Side-chain swaps in an antibody Fv against a Pasteurellaceae RHS repeat domain-containing protein

The binder covers a surface of strands and connecting loops on an RHS repeat domain-containing protein from Pasteurellaceae. The loops are rich in acidic side chains, while the strands expose a hydrophobic patch. All structures and binding outcomes described here are computational estimates, and none has been measured.

Target sequence, possibly a single domain of the protein: MAAVIDPQGNKTAYQYRADGLLTVKTNAQGHRFQYHYDPAGRLVGLTNENHAAYRFVYDESDRVIWEKGFDDKLTQYEYDENGQLSKQTEYGISETISPPQPSIRETA

Starting Fv: VH: QVQLQESGGGLVQPRGSLKLSCAASGFTFSSYHMNWVRQAPGKGLEWVARIRLKNKNYATYYADSVRDRFTISRDDSQSMLYLQMNNLKTEDTGIYYCVRPYHNNRTSYWGQGTTLTVSS VL: DIQLTQSPSSLAVSAGEKVTMNCKSSQNLVNDFFDLSSLAWYRQKPGQSPKLLIYWASNRASGVPDRFTGSGSGTDFTLTISSVQAEDLAVYYCKQSYYLITFGGGTKLEIK

Structure prediction before any mutation:
């Protein structure tokens, strides 16, 4: 565990995995942010101090294809043959559900 | 449109060395992790190596069977993928494919392969 | 170290028949936050390079006929061909990309 103290005496504490990846940040007020990784060491999630979750899914070239924010807003990203973002689909903020299928296909 | 063309295969004696090349065209090469996959005669597919993107410092990964003997590399400016193979063994014999991974609702792309034969 | 075990190793059927083949992973391939398994199916016809059929366990790649259906999640996956055609003579491989890359040993499909 490591810590940083600013000039005002505010302490931020950090916890790491054995491989050096950050797992927990605790601010001076004791608020904790947690960091979650897949076996490849890619950041797949955050958990904030209110236990809300941020989530990511990657393709085989480390591009984000699904994102779920702290407010449960779900976003899907699609890329063209050159790896450039070609479509972004936001699933309704008024919805409280997961995607209706394991995956969603859409052409621009 | 998307094309992957392997070259550099041949006949090599055990403990010899050989470098394979893969010329890529029809897509932005620098936007994809790239892989080598091999297939011994009459056998199944075996993943060999992967190289990540520039923003991941070109990190490399290898199957245990080739670790410390093979080196994957890429030249993004020339859209080239390479596999340097050292201390070759007879079990390294096979067809070597250059592979671009799939994404979204797109297919993956495989080259036609280049053949390596390791025998005395 | 994720191992994929395919079964059966080979089978022979008549054209028009339904075929089911299986792939079992030694580890769960599901992304923890979405029901997406990092499992793909490839077809390799004699003398050809492998071609992607299915990605994310159940999504057909572009140009793949709808007679090919992928199913399963986590550790147990199935490729189904609803009405086998003569051109389906091939070896079929599953592949995981959850951690590194591993292929199954293959299922050889022959047409009587």
């Amino acid at each position: 565990m490591a810590a940083v103290i600013d000039p005002q005496g505010n302490k931020t504490a950090y916890q790491y995995r054995a491989d050096g990846l950050l797992t927990v940040k605790t601010n001076a007020q004791g608020h904790r942010f947690q960091y979650h990784y897949d076996p490849a060491g890619r950041l797949v999630g955050l958990t904030n101090e209110n236990h809300a979750a941020y989530r990511f899914v990657y393709d085989e070239s480390d591009r984000v294809i699904w994102e779920k924010g702290f407010d449960d807003k779900l976003t899907q990203y699609e890329y063209d043959e050159n790896g450039q973002l070609s479509k972004q689909t936001e699933y309704g903020i008024s919805e409280t559900i997961s995607p209706p299928q394991p995956s969603i296909r859409e052409t621009a | 449109q998307v094309q992957l063309q392997e070259s550099g295969g041949g006949l090599v004696q055990p403990r010899g060395s050989l470098k394979l090349s893969c010329a890529a065209s029809g897509f932005t090469f620098s936007s994809y992790h790239m892989n080598w996959v091999r297939q011994a005669p009459g056998k199944g597919l075996e993943w060999v190596a992967r190289i990540r993107l520039k923003n991941k410092n070109y990190a490399t990964y290898y199957a245990d069977s080739v670790r410390d003997r093979f080196t994957i590399s890429r030249d993004d400016s020339q859209s080239m993928l390479y596999l340097q193979m050292n201390n070759l063994k007879t079990e390294d014999t096979g067809i070597y494919y250059c592979v671009r991974p799939y994404h979204n609702n797109r297919t993956s792309y495989w080259g036609q392969g280049t053949t390596l034969t390791v025998s005395s | 170290d994720i191992q994929l075990t395919q079964s059966p190793s080979s089978l022979a059927v008549s054209a028009g028949e339904k075929v089911t083949m299986n792939c079992k992973s030694s580890q769960n391939l599901v992304n923890d936050f979405f029901d997406l398994s990092s499992l793909a199916w490839y077809r390799q016809k004699p003398g050809q390079s492998p071609k992607l059929l299915i990605y994310w366990a159940s999504n057909r790649a572009s140009g793949v006929p709808d007679r090919f259906t992928g199913s399963g999640s986590g550790t147990d996956f199935t490729l189904t061909i609803s009405s086998v055609q003569a051109e389906d003579l091939a070896v079929y491989y599953c592949k995981q990309s959850y951690y590194l890359i591993t292929f199954g040993g293959g299922t050889k499909l022959e047409i009587k």

Numbering runs sequentially along each chain. Binder residues carry H: (heavy) or L: (light), and target residues have no prefix. In the starting design, the initial running best, H:R100 and H:R106 form salt bridges with E81, H:R52 with D62, and L:K95 with E60. Hydrophobic residues of CDR-L1 lie against the strands.

(1) The swap is F to L at position L:34, in CDR-L1, and the modelled interface scarcely changes in quality. Phenylalanine lies against R55, V57, W66, K68 and L74, whereas the smaller leucine reaches only W66. Neighbouring L:F33 leaves V44 and picks up V57 and K68, which may compensate. The swap is not kept.

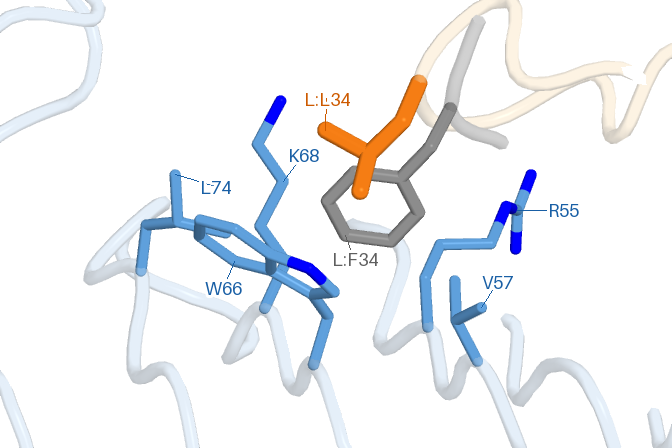
F to L at position L:34, with the old side chain gray, the new one orange, and target residues R55, V57, W66, K68 and L74 blue. Dashes in these pictures mark polar contacts in a single prediction; a bond that most other predictions lack is treated as absent in the text.

(2) With D to E at position L:35 and Y to V at position L:99, the variant is about as likely to bind, by the model. The CDR-L1 glutamate only grazes T96 and I97. In CDR-L3, valine rests on P39 as tyrosine does, suggesting that this contact needs no aromatic ring. Neither swap is retained.

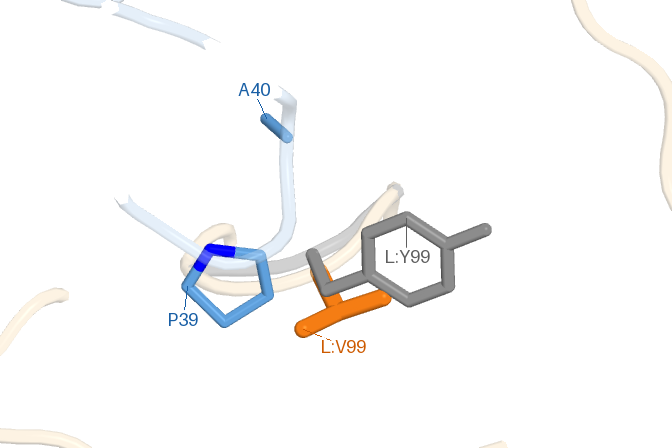
Y to V at position L:99, beside target P39 and A40.

(3) CDR-L2 receives N to H at position L:59 and A to D at position L:61, and the modelled interface deteriorates. Neither position touches the target consistently, before or after, so direct contacts do not explain the result. Elsewhere, H:Y102 loses its packing against E60, as does H:H103 against E81. Both swaps are dropped.

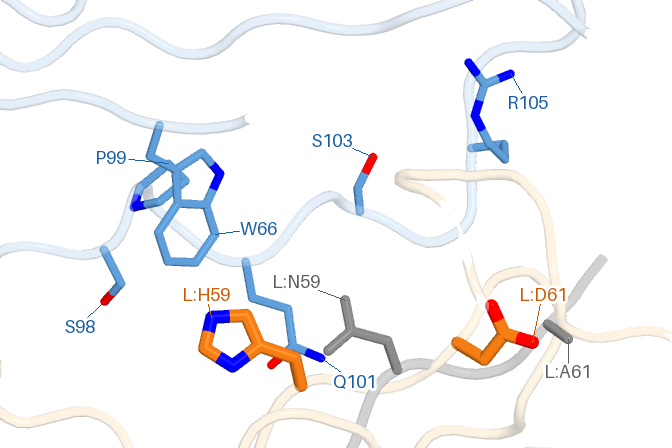
N to H at position L:59 and A to D at position L:61, with target W66, S98, P99, Q101, S103 and R105.

(4) Combining R to K at position H:106 with Y to E at position L:55 leaves predicted binding about level. In CDR-H3, lysine still touches E81 but lacks arginine's salt bridge. The framework glutamate, replacing a tyrosine with no stable contact, puts negative charge near E60. Both apparent drawbacks seem tolerated, and the running best stands.

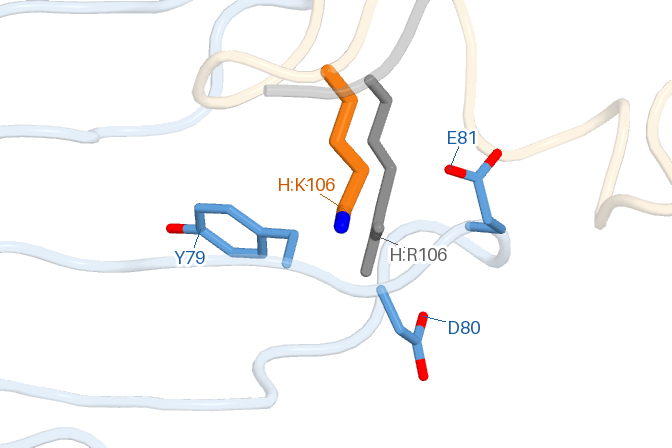
R to K at position H:106, near target Y79, D80 and E81.

(5) A variant with Y to R at position H:32 and Y to S at position L:55 is less likely to bind, by the model, and is discarded. H:Y32, in CDR-H1, lies against E81 and hydrogen-bonds to its backbone, while L:Y55 has no lasting contact. Losing the H:32 ring is a plausible cost, but the variant cannot be placed reliably, so its new contacts are unknown.

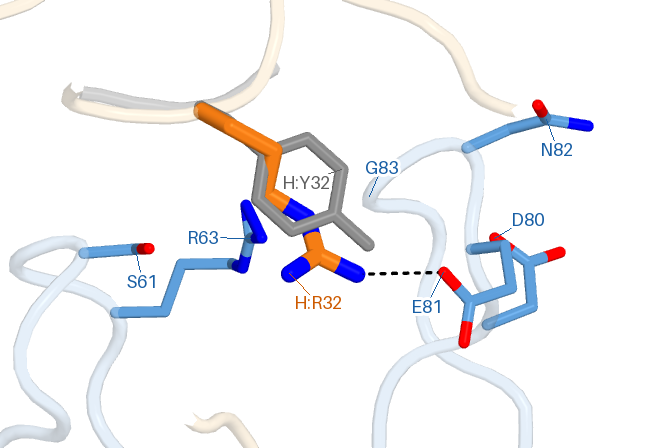
Y to R at position H:32, with target S61, R63 and D80 through G83.

(6) The swaps are R to Y at position H:52, R to M at position H:106 and F to R at position L:34. The modelled interface deteriorates sharply, and none is kept. They remove the charges that pair with D62 and E81 and replace the ring covering V57, W66 and L74 with a charged group. No dependable binding geometry emerges, and the individual effects cannot be separated.

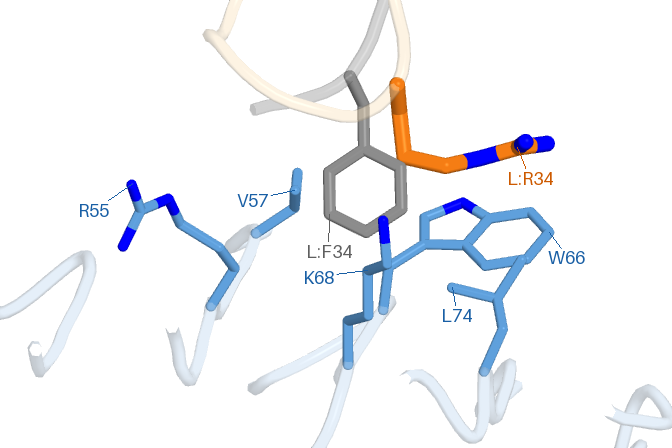
F to R at position L:34, with target R55, V57, W66, K68 and L74.

(7) After N to I at position L:31, the predicted chance of binding is much the same. This CDR-L1 asparagine only brushes F56 and V57, and isoleucine makes no persistent contact, so its hydrophobic surface probably goes unused. Asparagine stays.

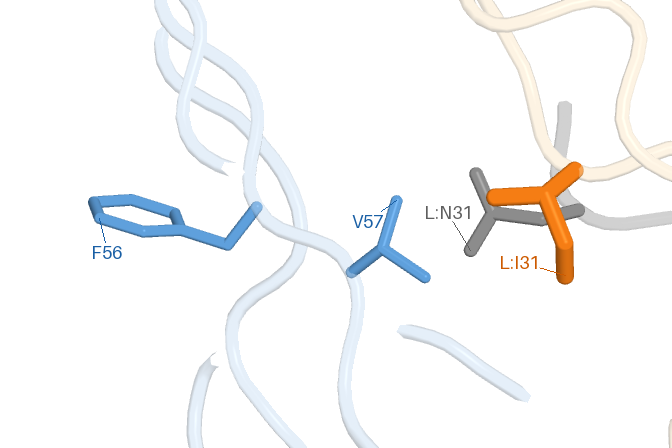
N to I at position L:31, with target F56 and V57.

(8) This variant carries S to N at position H:31, Y to R at position H:109 and D to S at position L:35. The modelled interface holds steady. Asparagine preserves serine's hydrogen bonds to R63 and N82, and L:35 remains disengaged. H:R109 turns a marginal contact with E81 into a salt bridge, perhaps offset by lost light-chain packing against V44 and W66. The starting design remains the running best.

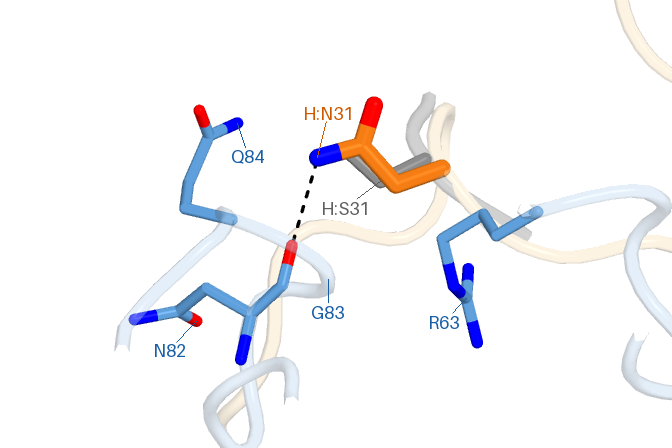
S to N at position H:31, beside target R63, N82, G83 and Q84.

(9) Together, S to D at position H:31, R to N at position L:60 and Y to W at position L:98 make the Fv far less likely to bind, by the model. Originally H:S31 bonds to R63 and N82, L:Y98 rests on P39, and L:R60 has no regular partner. Aspartate may be repelled by the acidic loops, or tryptophan may be too bulky, but the variant's placement is too uncertain to tell. The swaps are discarded.

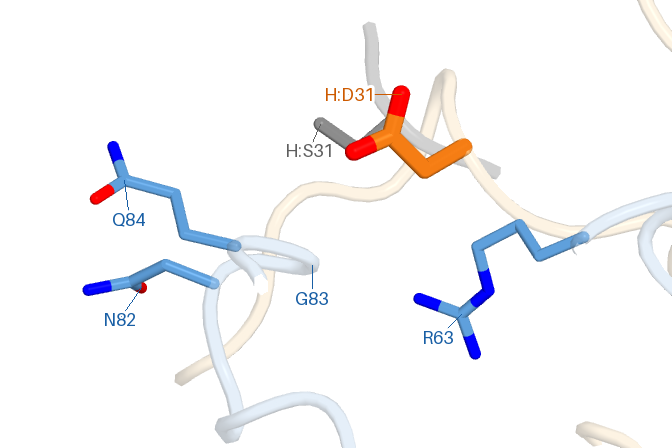
S to D at position H:31, with target R63, N82, G83 and Q84.

(10) With H to S at position H:103 and K to R at position L:95, the modelled interface improves. In CDR-H3, histidine bonds to the backbone of Y79 and D80, whereas the smaller serine hydrogen-bonds to D59 and R63. H:R106 takes up contacts with Y79 and D80, and H:V2 reaches E81, so the binder appears to engage one loop more fully without releasing the other. In CDR-L3, arginine preserves the salt bridge with E60. Neither swap can be credited alone, and both enter the running best.

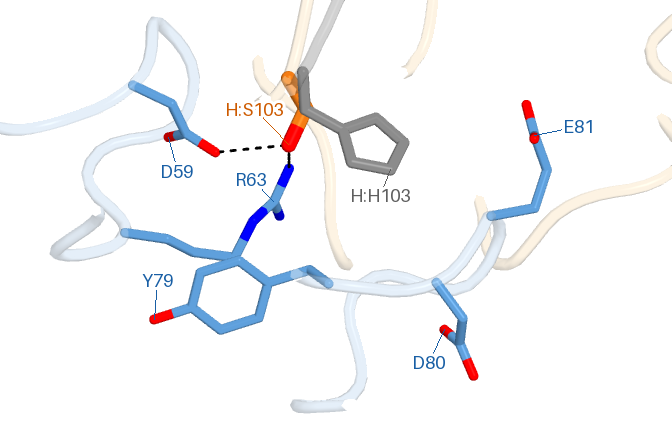
H to S at position H:103, with target D59, R63, Y79, D80 and E81.

(11) The swap L to I at position H:53, in CDR-H2, makes little difference to predicted binding. Both hydrophobic side chains merely skim S61, so their shapes probably matter little. H:H33 loses its hydrogen bond to the E60 backbone without evident cost. The swap is not carried forward.

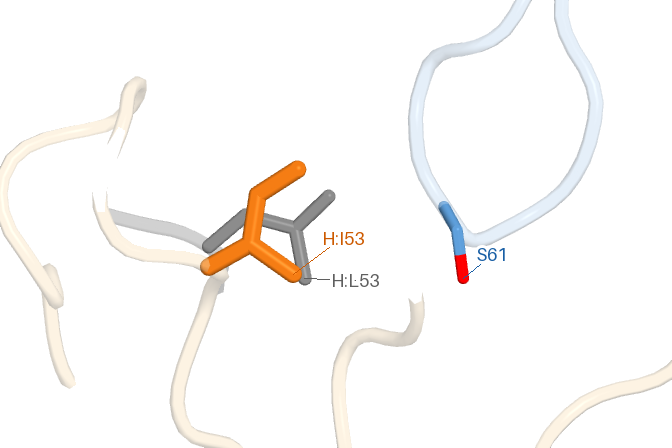
L to I at position H:53, near target S61.

(12) Given H to V at position H:33, in CDR-H1, the Fv is more likely to bind, by the model. Valine gives up histidine's hydrogen bonds to E60 and D62, but still sits against E60 and S61 and retains the main-chain bond to S61. L:W56 also gains contact with W66. A compact fit against this loop may matter more than the lost polar bonds. This variant becomes the running best.

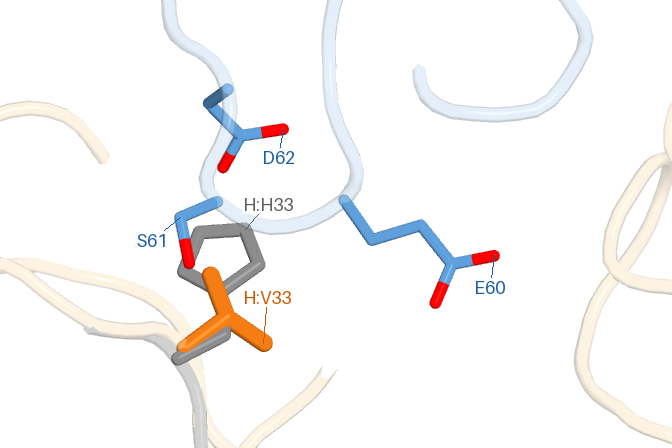
H to V at position H:33, beside target E60, S61 and D62.

(13) The swaps L to Q at position H:53, S to T at position H:103 and Y to G at position L:98 come together, and the modelled interface deteriorates markedly. Glutamine gains a hydrogen bond to the S61 backbone, but threonine touches D59 without serine's hydrogen bond, and glycine leaves no ring to cover P39. H:S31 also loses its bond to R63. These losses probably outweigh the gain, and the running best is unchanged.

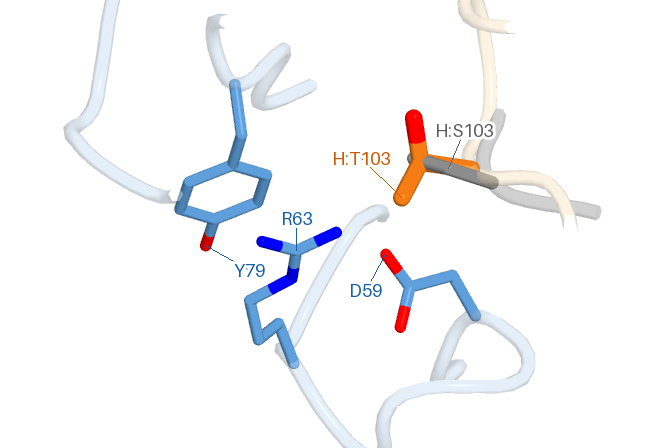
S to T at position H:103, with target D59, R63 and Y79.

(14) A variant bearing V to L at position H:33 and Y to D at position H:109 is much less likely to bind, by the model. Leucine keeps valine's contacts with E60 and S61, so these do not explain the drop. Aspartate loses tyrosine's slight contact with E81, and its charge may be unwelcome near that acidic loop, where H:V2 and H:R106 lose some packing. Leucine's bulk could also contribute. Neither swap is kept.

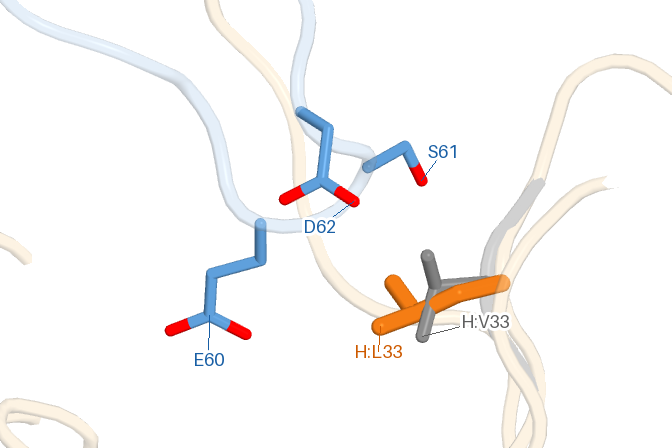
V to L at position H:33, beside target E60, S61 and D62.

(15) The swaps are L to R at position H:53, K to R at position H:56 and Y to D at position L:99, and the modelled interface improves. Where leucine only skims S61, H:R53 lies against it and bonds to its backbone, despite the nearby positive charge of R63. Also in CDR-H2, H:56 shifts its contact from D62 to R42, while L:D99 stays on P39. The closer hold on S61 may help, though its effect is not isolated. All three swaps are kept.

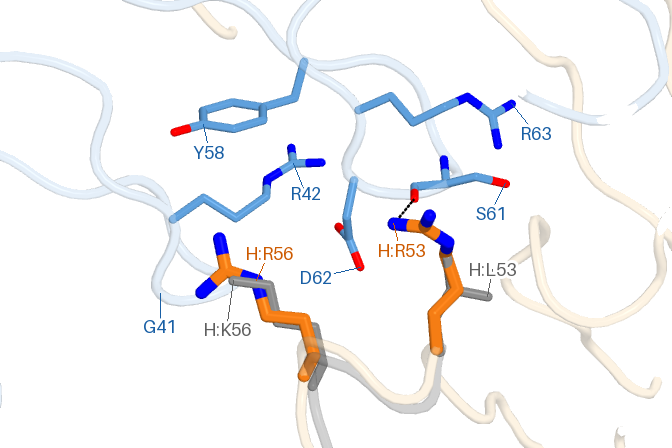
L to R at position H:53 and K to R at position H:56, with target R42, S61, D62 and R63.

Variant 15 is the overall best and, by the model, is far more likely to bind than the starting Fv. It combines H:V33, H:R53, H:R56, H:S103, L:R95 and L:D99.

Final Fv: VH: QVQLQESGGGLVQPRGSLKLSCAASGFTFSSYVMNWVRQAPGKGLEWVARIRRKNRNYATYYADSVRDRFTISRDDSQSMLYLQMNNLKTEDTGIYYCVRPYSNNRTSYWGQGTTLTVSS VL: DIQLTQSPSSLAVSAGEKVTMNCKSSQNLVNDFFDLSSLAWYRQKPGQSPKLLIYWASNRASGVPDRFTGSGSGTDFTLTISSVQAEDLAVYYCRQSYDLITFGGGTKLEIK

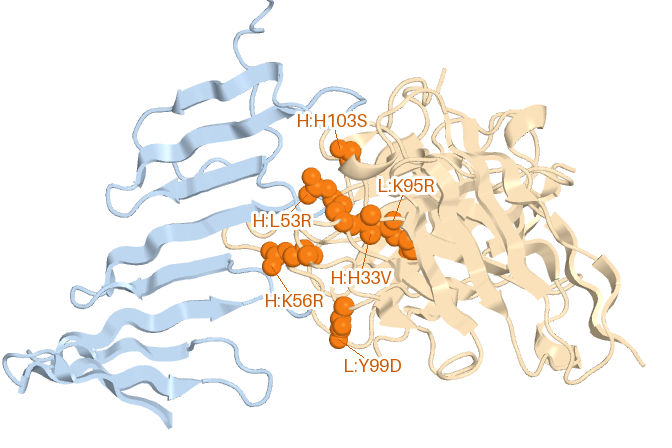
The whole final complex, with the target pale blue, the binder pale orange, and side chains that differ from the start as orange spheres.

The predictions favor positive side chains facing the acidic loops: H:R100 and H:R106 at E81, H:R52 at D62, and L:R95 at E60. Against the loop from D59 to R63, they favor compact valine over histidine at H:33, the only gain traced to a single swap. Serine at H:103 and arginine at H:53 supply hydrogen bonds there, although each is favored only within a combination. H:T28 and H:S31 provide polar contacts with N82, and the rings of H:Y32 and L:Y98 cover E81 and P39. Hydrophobic L:F33, L:F34 and L:L36 cover the strands, with leucine tolerated at L:34, while L:99 accepts varied side chains.

Extra positive charge does not automatically improve the prediction. The combinations to avoid, by the model, include those that remove the tyrosine at H:32 or L:98, strip salt bridges while putting charge on the hydrophobic patch, or introduce aspartate at H:31 or H:109 near the loop bearing E81. Each of these cautions rests on swaps made together, so their separate costs remain uncertain.